Designing a minibinder for toxin Doc

The target is toxin Doc from Acidimicrobiaceae, possibly one domain of the full protein. Its binding site is mostly helical, with adjoining loops and a short strand, and mixes hydrophobic and charged side chains.

Target sequence: MTRYIDLADFLIIAEAVLGIDAKVLARSVRIDLAESALYSPSSSFDGIEFYQGFALKAAVLVMHLVKNHPLPDGNKRSSYVCLREFVHRNNYTWKTGANDEIVSTMIKVASDDITLEELTKWISSRILPA

The starting binder is a helical, 78-residue miniprotein: MSLKLEGIVEALGVKEEIKEKGNLTDDELIELLQRKVNEYDRFMKTPEFDDLSDSDKQIVREIFQDKQVVIELIKDDQ

Predicted complex (target, then binder):
Amino acid sequence: MTRYIDLADFLIIAEAVLGIDAKVLARSVRIDLAESALYSPSSSFDGIEFYQGFALKAAVLVMHLVKNHPLPDGNKRSSYVCLREFVHRNNYTWKTGANDEIVSTMIKVASDDITLEELTKWISSRILPA
Amino acid sequence: MSLKLEGIVEALGVKEEIKEKGNLTDDELIELLQRKVNEYDRFMKTPEFDDLSDSDKQIVREIFQDKQVVIELIKDDQ
Repeated sequence: MTRYIDLADFLIIAEAVLGIDAKVLARSVRIDLAESALYSPSSSFDGIEFYQGFALKAAVLVMHLVKNHPLPDGNKRSSYVCLREFVHRNNYTWKTGANDEIVSTMIKVASDDITLEELTKWISSRILPA
Repeated sequence: MSLKLEGIVEALGVKEEIKEKGNLTDDELIELLQRKVNEYDRFMKTPEFDDLSDSDKQIVREIFQDKQVVIELIKDDQ
């Protein structure tokens, strides 16, 4: 059973990567855009999940958080830390190394220079089952 | 006592600084995270790190990387 990132998780993450107290941050967050992105990986129709497979769910999460732009600033780093928390709470190990590749990937998401399929393959290459 | 992440967020260590100093500028946040990166780098060179389980060593490496990546993403937004 997949353990998803919820709005409370997102706000705590955003606080940490912006350096702004959560109460102050909550006044500037587009809650509807954040919730839309956070709920997308679990989307289903007629009892069938729309995104099947952990790496695809993770790619959807990252893509929507960055593109929905729920924060006035810091959406790339918030999305990255959300990804890392999603990997961790679902009992995957994250492969370390290649920091520049991670950074460039997040930049590509923000600039529409990577497809959902490509992002899914990249995430799949970065994780191992725990 | 093994290192258990209570979440990647707590391992970044930023929340404690906000409690003490209030909101941080981007430059203050980079400086804080860089200090923590340096602390982790030093720790990973100690016998105490070498004595950790493979699982705990991996967690330390992951946290070290996450701090570095966050620093670079802050800089990219500047």

All structures and binding outcomes here are computer predictions, not measurements. Each variant is compared with the parent sequence, meaning the best design so far, and its mutations are dropped unless it becomes the new parent. Mutations always refer to the binder.

1. What does L12V/V70Y do to predicted binding? It impairs it greatly. Position 12, in helix 1, stays at the fringe of the interface. In helix 5, V70 grazes target V17, R77, Y80 and V81, whereas tyrosine presses on V17 and R77. The ring may be too bulky here, though L12V could also contribute.

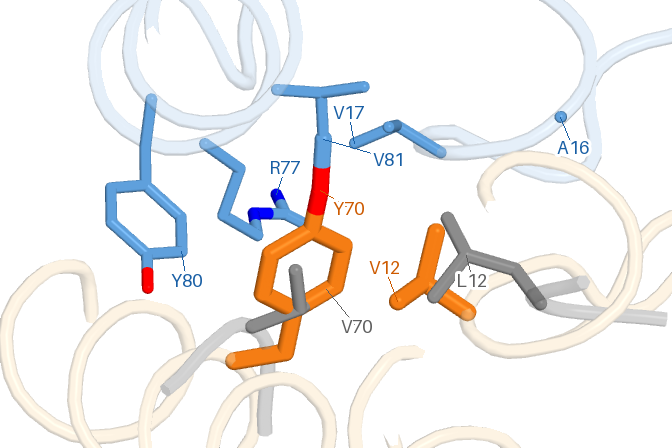
L12V/V70Y near target A16, V17, R77, Y80 and V81, with old side chains gray, new ones orange and target residues blue. In every panel, a dashed line is a polar contact in that particular model; only those that persist from model to model count as bonds in the text.

2. Is I18V/D66I predicted to bind worse than the parent sequence? No, it does better and becomes the parent. In helix 2, V18 trades target E15 for I20 while keeping G19 and D21. In helix 5, I66 gives up aspartate's hydrogen bond to target Y80 and salt bridge to R84, but still packs against R84. Binder Q65 gains hydrogen bonds to target R84 and N99, which may compensate.

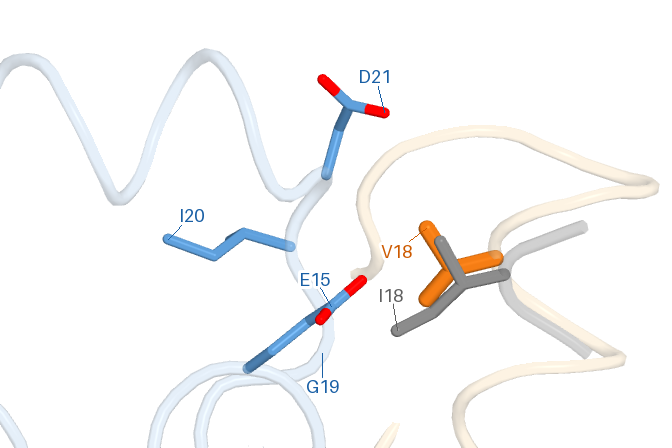
I18V beside target E15, G19, I20 and D21.

3. Does S2Y/N23M weaken or strengthen the modelled association? It weakens it. Near the N-terminus, Y2 loses serine's faint contact with target R89. In the loop after helix 2, M23 still lies against target I20 but cannot make asparagine's hydrogen bond to the D21 backbone, a plausible cause.

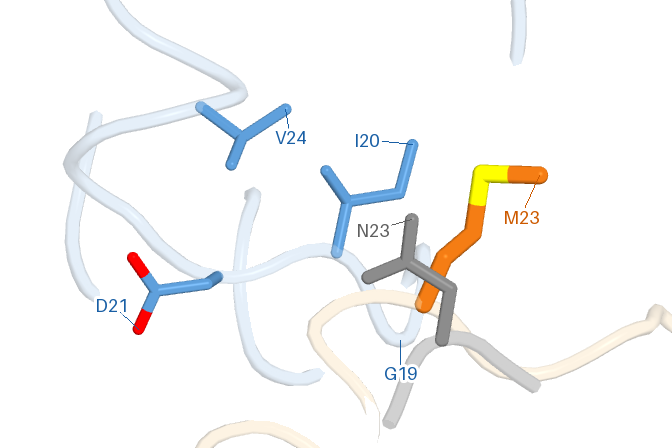
N23M beside target G19, I20, D21 and V24.

4. Should S2T/E17A make the binder stick better? No, predicted binding stays roughly where it is. T2 also loses the brush with target R89, suggesting that this contact matters little. Position 17, in helix 2, has no steady contact before or after.

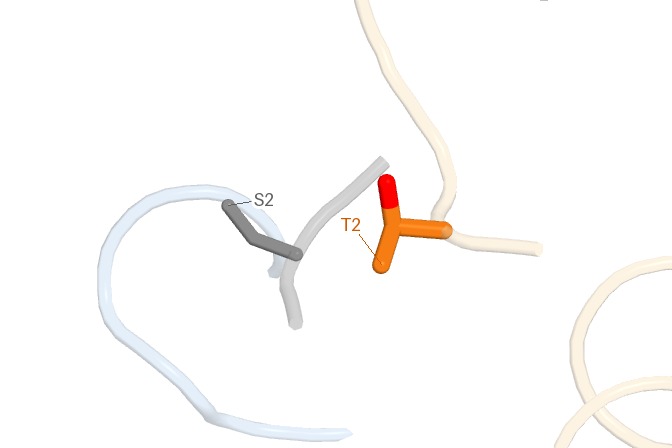
S2T with the old binder laid onto the new pose and no target residue close enough to draw.

5. Would N23Q/E62R hurt the binder's predicted grip? Yes, severely, and no reliable pose emerges. In the parent, binder N23 bonds to the target D21 backbone, while E62 in helix 5 pairs with target R84 and bonds to H88 and the W94 backbone. Arginine would probably repel R84, and the longer glutamine may misplace its amide.

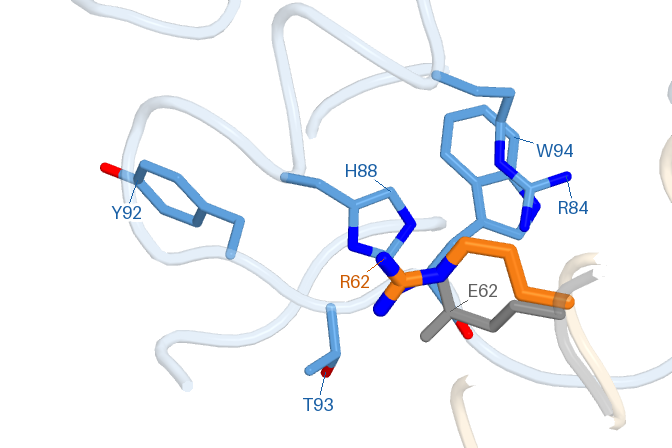
E62R laid onto the parent's pose, near target R84, H88, T93 and W94.

6. How does Q58G/Q68Y affect predicted binding? It has essentially no effect. Both positions lie in helix 5. Glycine loses contact with target T93 and the W94 backbone, while Y68 replaces a hydrogen bond to target N99 with packing there and a bond to D100. Either the changes offset each other or neither matters much.

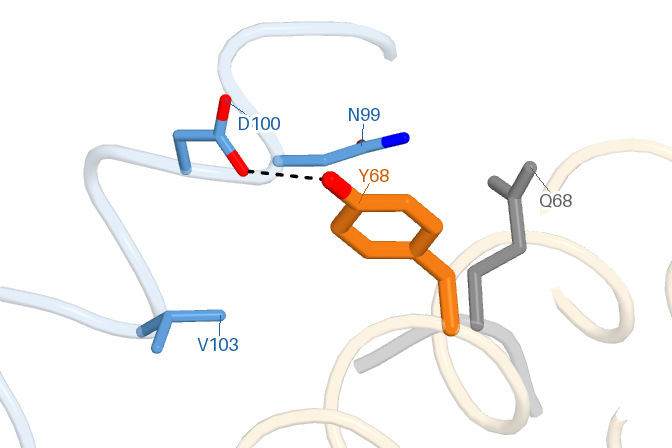
Q68Y beside target N99, D100 and V103.

7. Is I8L/V14I a worse binder than the parent sequence in the model? No, it is equivalent. In helix 1, L8 leaves target E85 and only skims V81. In helix 2, I14 keeps target A16 and adds V17. These similar hydrophobic side chains seem to rearrange packing without net gain.

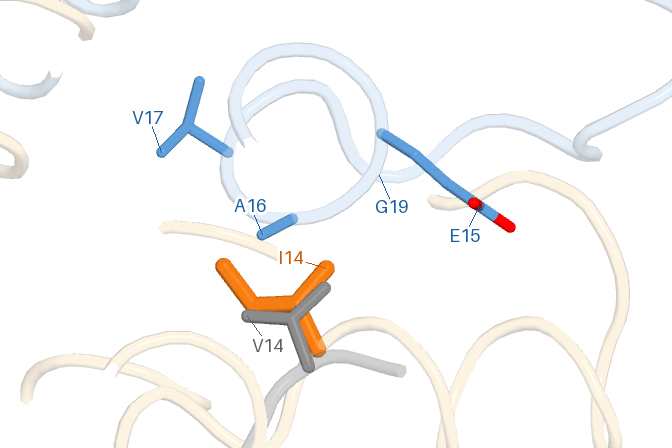
V14I beside target E15, A16, V17 and G19.

8. Is K4D/L5A expected to weaken or strengthen the association? It strengthens it and becomes the parent. At the start of helix 1, A5 keeps leucine's contacts with target D9 and I13 and its backbone hydrogen bond to E85, and trades packing on E85 for I12. The smaller side chain may seat the helix better. D4, in the preceding loop, only grazes target E85 and H88, so its contacts explain little.

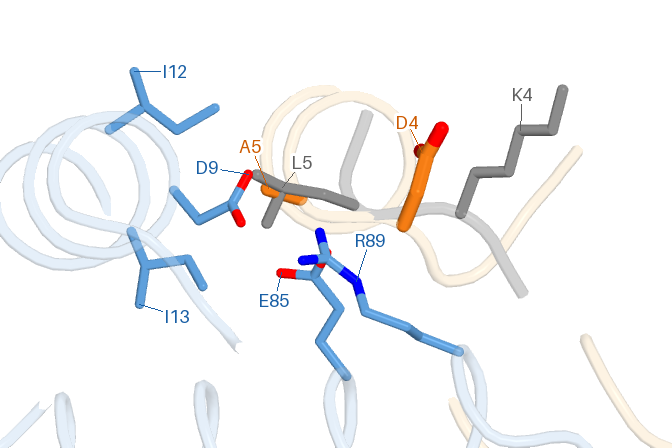
K4D/L5A near target D9, I12, I13, E85 and R89.

9. Does E62D/K67A make the binder stick better in the prediction? Yes, and it becomes the parent. D62 keeps the salt bridge with target R84 but lets go of W94. Position 67, also in helix 5, has no steady contact either way. Nearby, binder V70 gains packing on target V17. The shorter acid may let the helix settle, but the contacts do not clearly explain the gain.

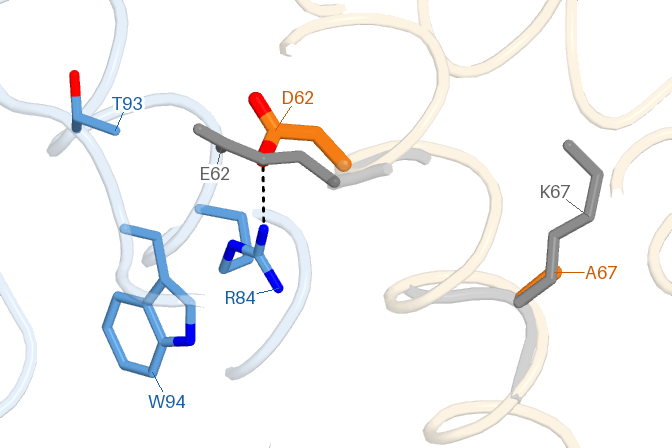
E62D/K67A near target R84, T93 and W94.

10. Would Q68N/V70I hurt the modelled grip? No, it holds steady. The shorter N68 loses the hydrogen bond to target N99. I70 keeps target V17 and R77 and reaches V81, so this spot appears to have room for an extra methylene group.

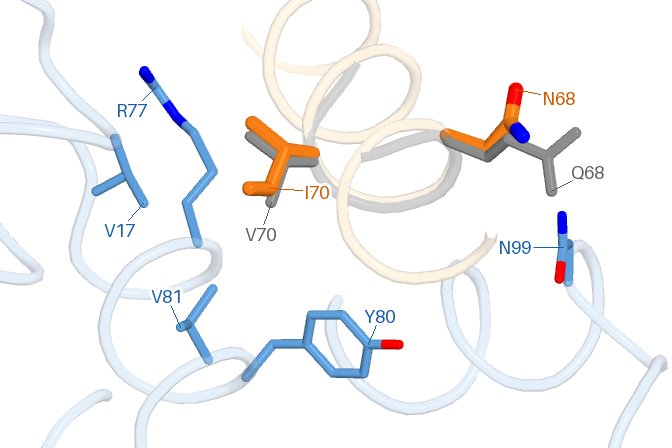
Q68N/V70I near target V17, R77, Y80, V81 and N99.

11. What is the predicted effect of E6D/Q68M? Very little. In helix 1, the shorter D6 draws back from target I12, and M68 cannot replace glutamine's hydrogen bond to target N99. That bond again looks dispensable.

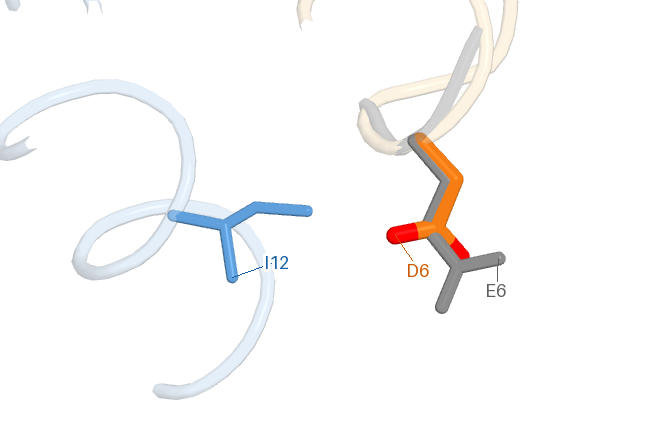
E6D beside target I12.

12. Is L29I/I74Y predicted to be worse than the parent sequence? Yes, it is worse. In helix 3, I29 keeps target G19 but loses L18. In helix 5, Y74 still packs against target R77 and adds hydrogen bonds to it and to the V17 backbone. However, binder V18, L24 and V70 lose packing on target D21, G19 and V17 respectively, so the new bonds may come at the cost of fit.

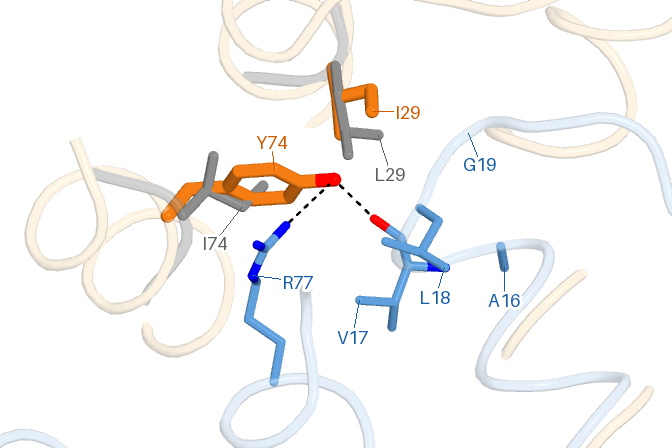
L29I/I74Y near target V17, L18, G19 and R77.

13. Does E6Q/V18F weaken or strengthen the computed association? It weakens it. Q6 withdraws from target I12, as D6 does harmlessly, which points toward V18F. Phenylalanine keeps valine's contacts and reaches target E15, while binder L29 loses target G19. The ring may crowd this target loop.

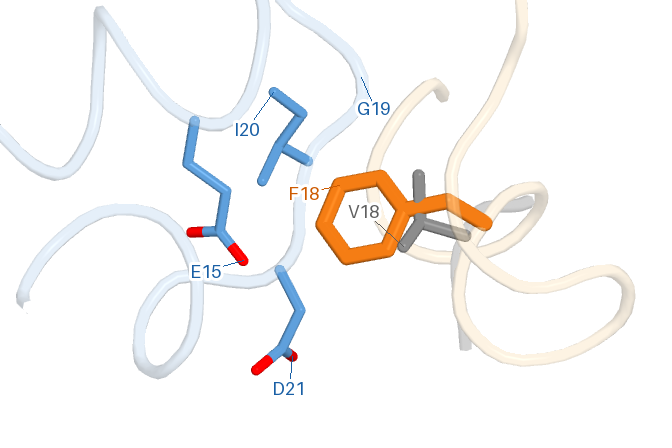
V18F beside target E15, G19, I20 and D21.

14. Should L3I/L73H help the binder stick? No, predicted binding is far worse, with no dependable pose. In the parent, L3 in the N-terminal loop rests on target H88, and L73 in helix 5 nestles among target K76, R77, V103 and M106. A polar ring probably suits that largely hydrocarbon pocket poorly, although L3I is not tested alone.

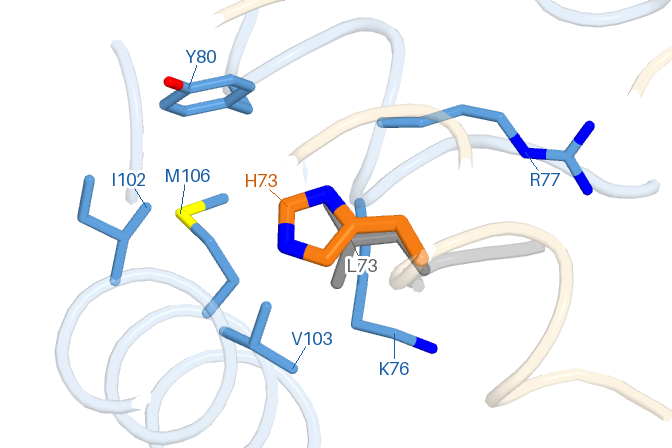
L73H laid onto the parent's pose, near target K76, R77, V103 and M106.

15. Would D4S/D76F hurt the predicted grip? No, it stays about the same. S4 grazes target E85 much as aspartate does. Near the end of helix 5, F76 gives up the salt bridge to target K76 but still packs on I107, where hydrophobic contact may make up the difference.

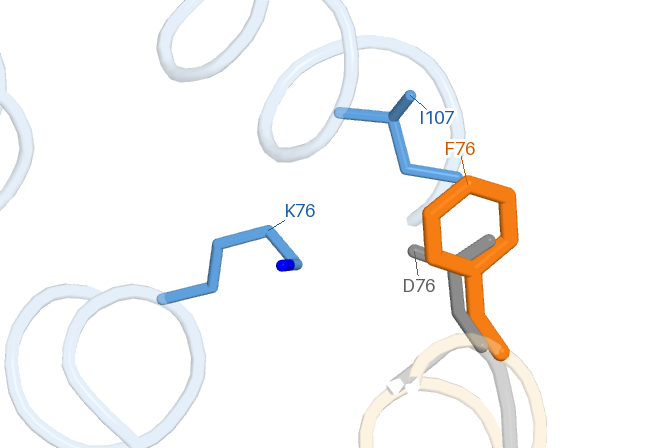
D76F beside target K76 and I107.

16. What does V9H/L24M do to modelled binding? It leaves it about level. In helix 1, H9 keeps target I12 and A16 and adds E15. In the loop, M24 retains both packing and a hydrogen bond with target G19. That bond joins the backbones, which probably explains why the side chain can change.

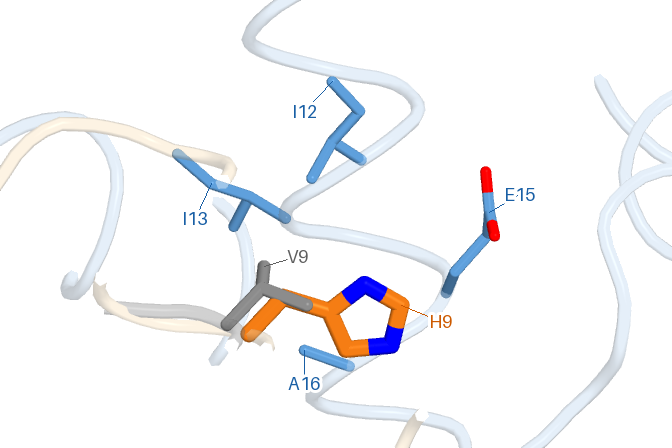
V9H beside target I12, I13, E15 and A16.

17. Is Q68T/D77W expected to bind worse than the parent sequence? Yes, much worse, and its placement is uncertain. In the parent, D77 at the end of helix 5 forms salt bridges with target K76 and R77, despite the like charge of target D73 nearby. Tryptophan removes the charge and adds bulk. Since Q68's bond to target N99 seems dispensable, D77W is the likelier cause.

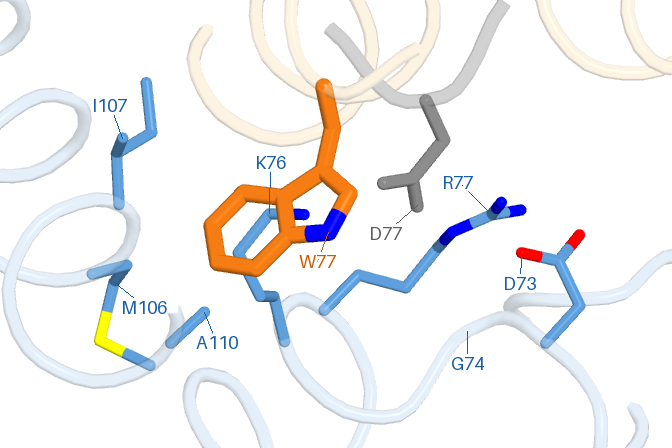
D77W laid onto the parent's pose, near target D73, K76, R77 and M106.

18. Does I66G/Q68R weaken or strengthen the predicted association? It weakens it sharply. Glycine removes isoleucine's packing against target R84 and may destabilize helix 5. R68 loses the bond to target N99, as tolerated replacements also do, so I66G is the stronger suspect, though the added charge could matter.

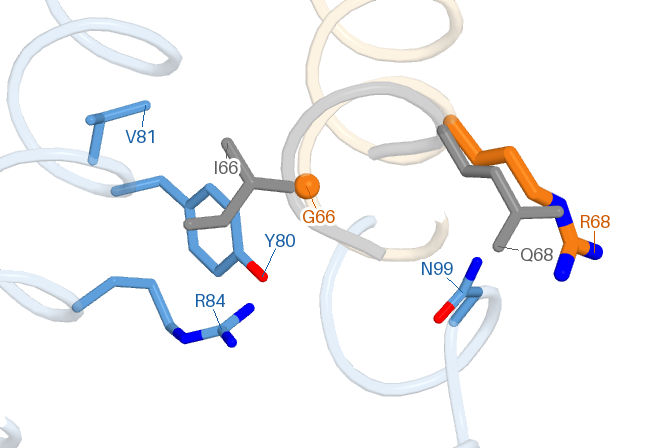
I66G/Q68R near target Y80, V81, R84 and N99.

The best design is variant 9, which carries K4D/L5A/I18V/E62D/D66I/K67A. It has a confidently modelled interface and is predicted to bind far better than the starting design.

Final sequence: MSLDAEGIVEALGVKEEVKEKGNLTDDELIELLQRKVNEYDRFMKTPEFDDLSDSDKQIVRDIFQIAQVVIELIKDDQ

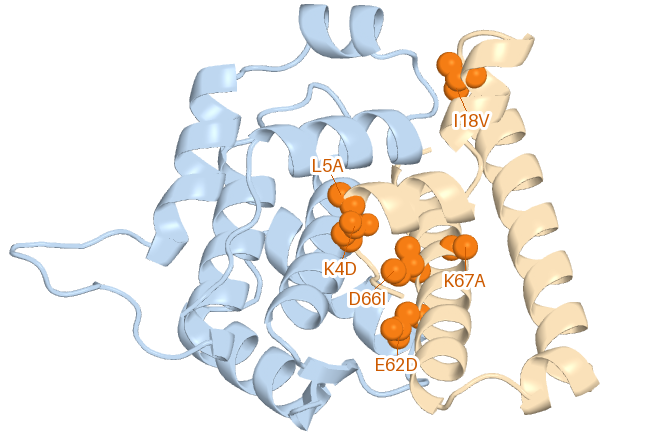
The final complex, with the target pale blue, the binder pale orange and side chains that differ from the start shown as orange spheres.

Because the mutations come in pairs, single-position lessons remain inferences. The predictions favor a binder whose helix 5 carries much of the interface, with acids at 62 and 77 facing target R84 and K76/R77. Between them, they favor aliphatic side chains: isoleucine at 66, valine or isoleucine at 70, and leucine at 73 against target V103 and M106. Binder Q65 adds hydrogen bonds to target R84, W94 and N99.

Elsewhere, the predictions favor alanine at binder position 5 against target I12 and I13, valine at 18 along target G19 to D21, and asparagine at 23 bonding to the target D21 backbone. Binder positions 9, 24, 58, 68 and 76 accept some variation. The changes to avoid appear to be aromatic rings at 18, 70, 74 or 77, histidine at 73, glycine at 66, a positive charge at 62 and longer side chains at 23.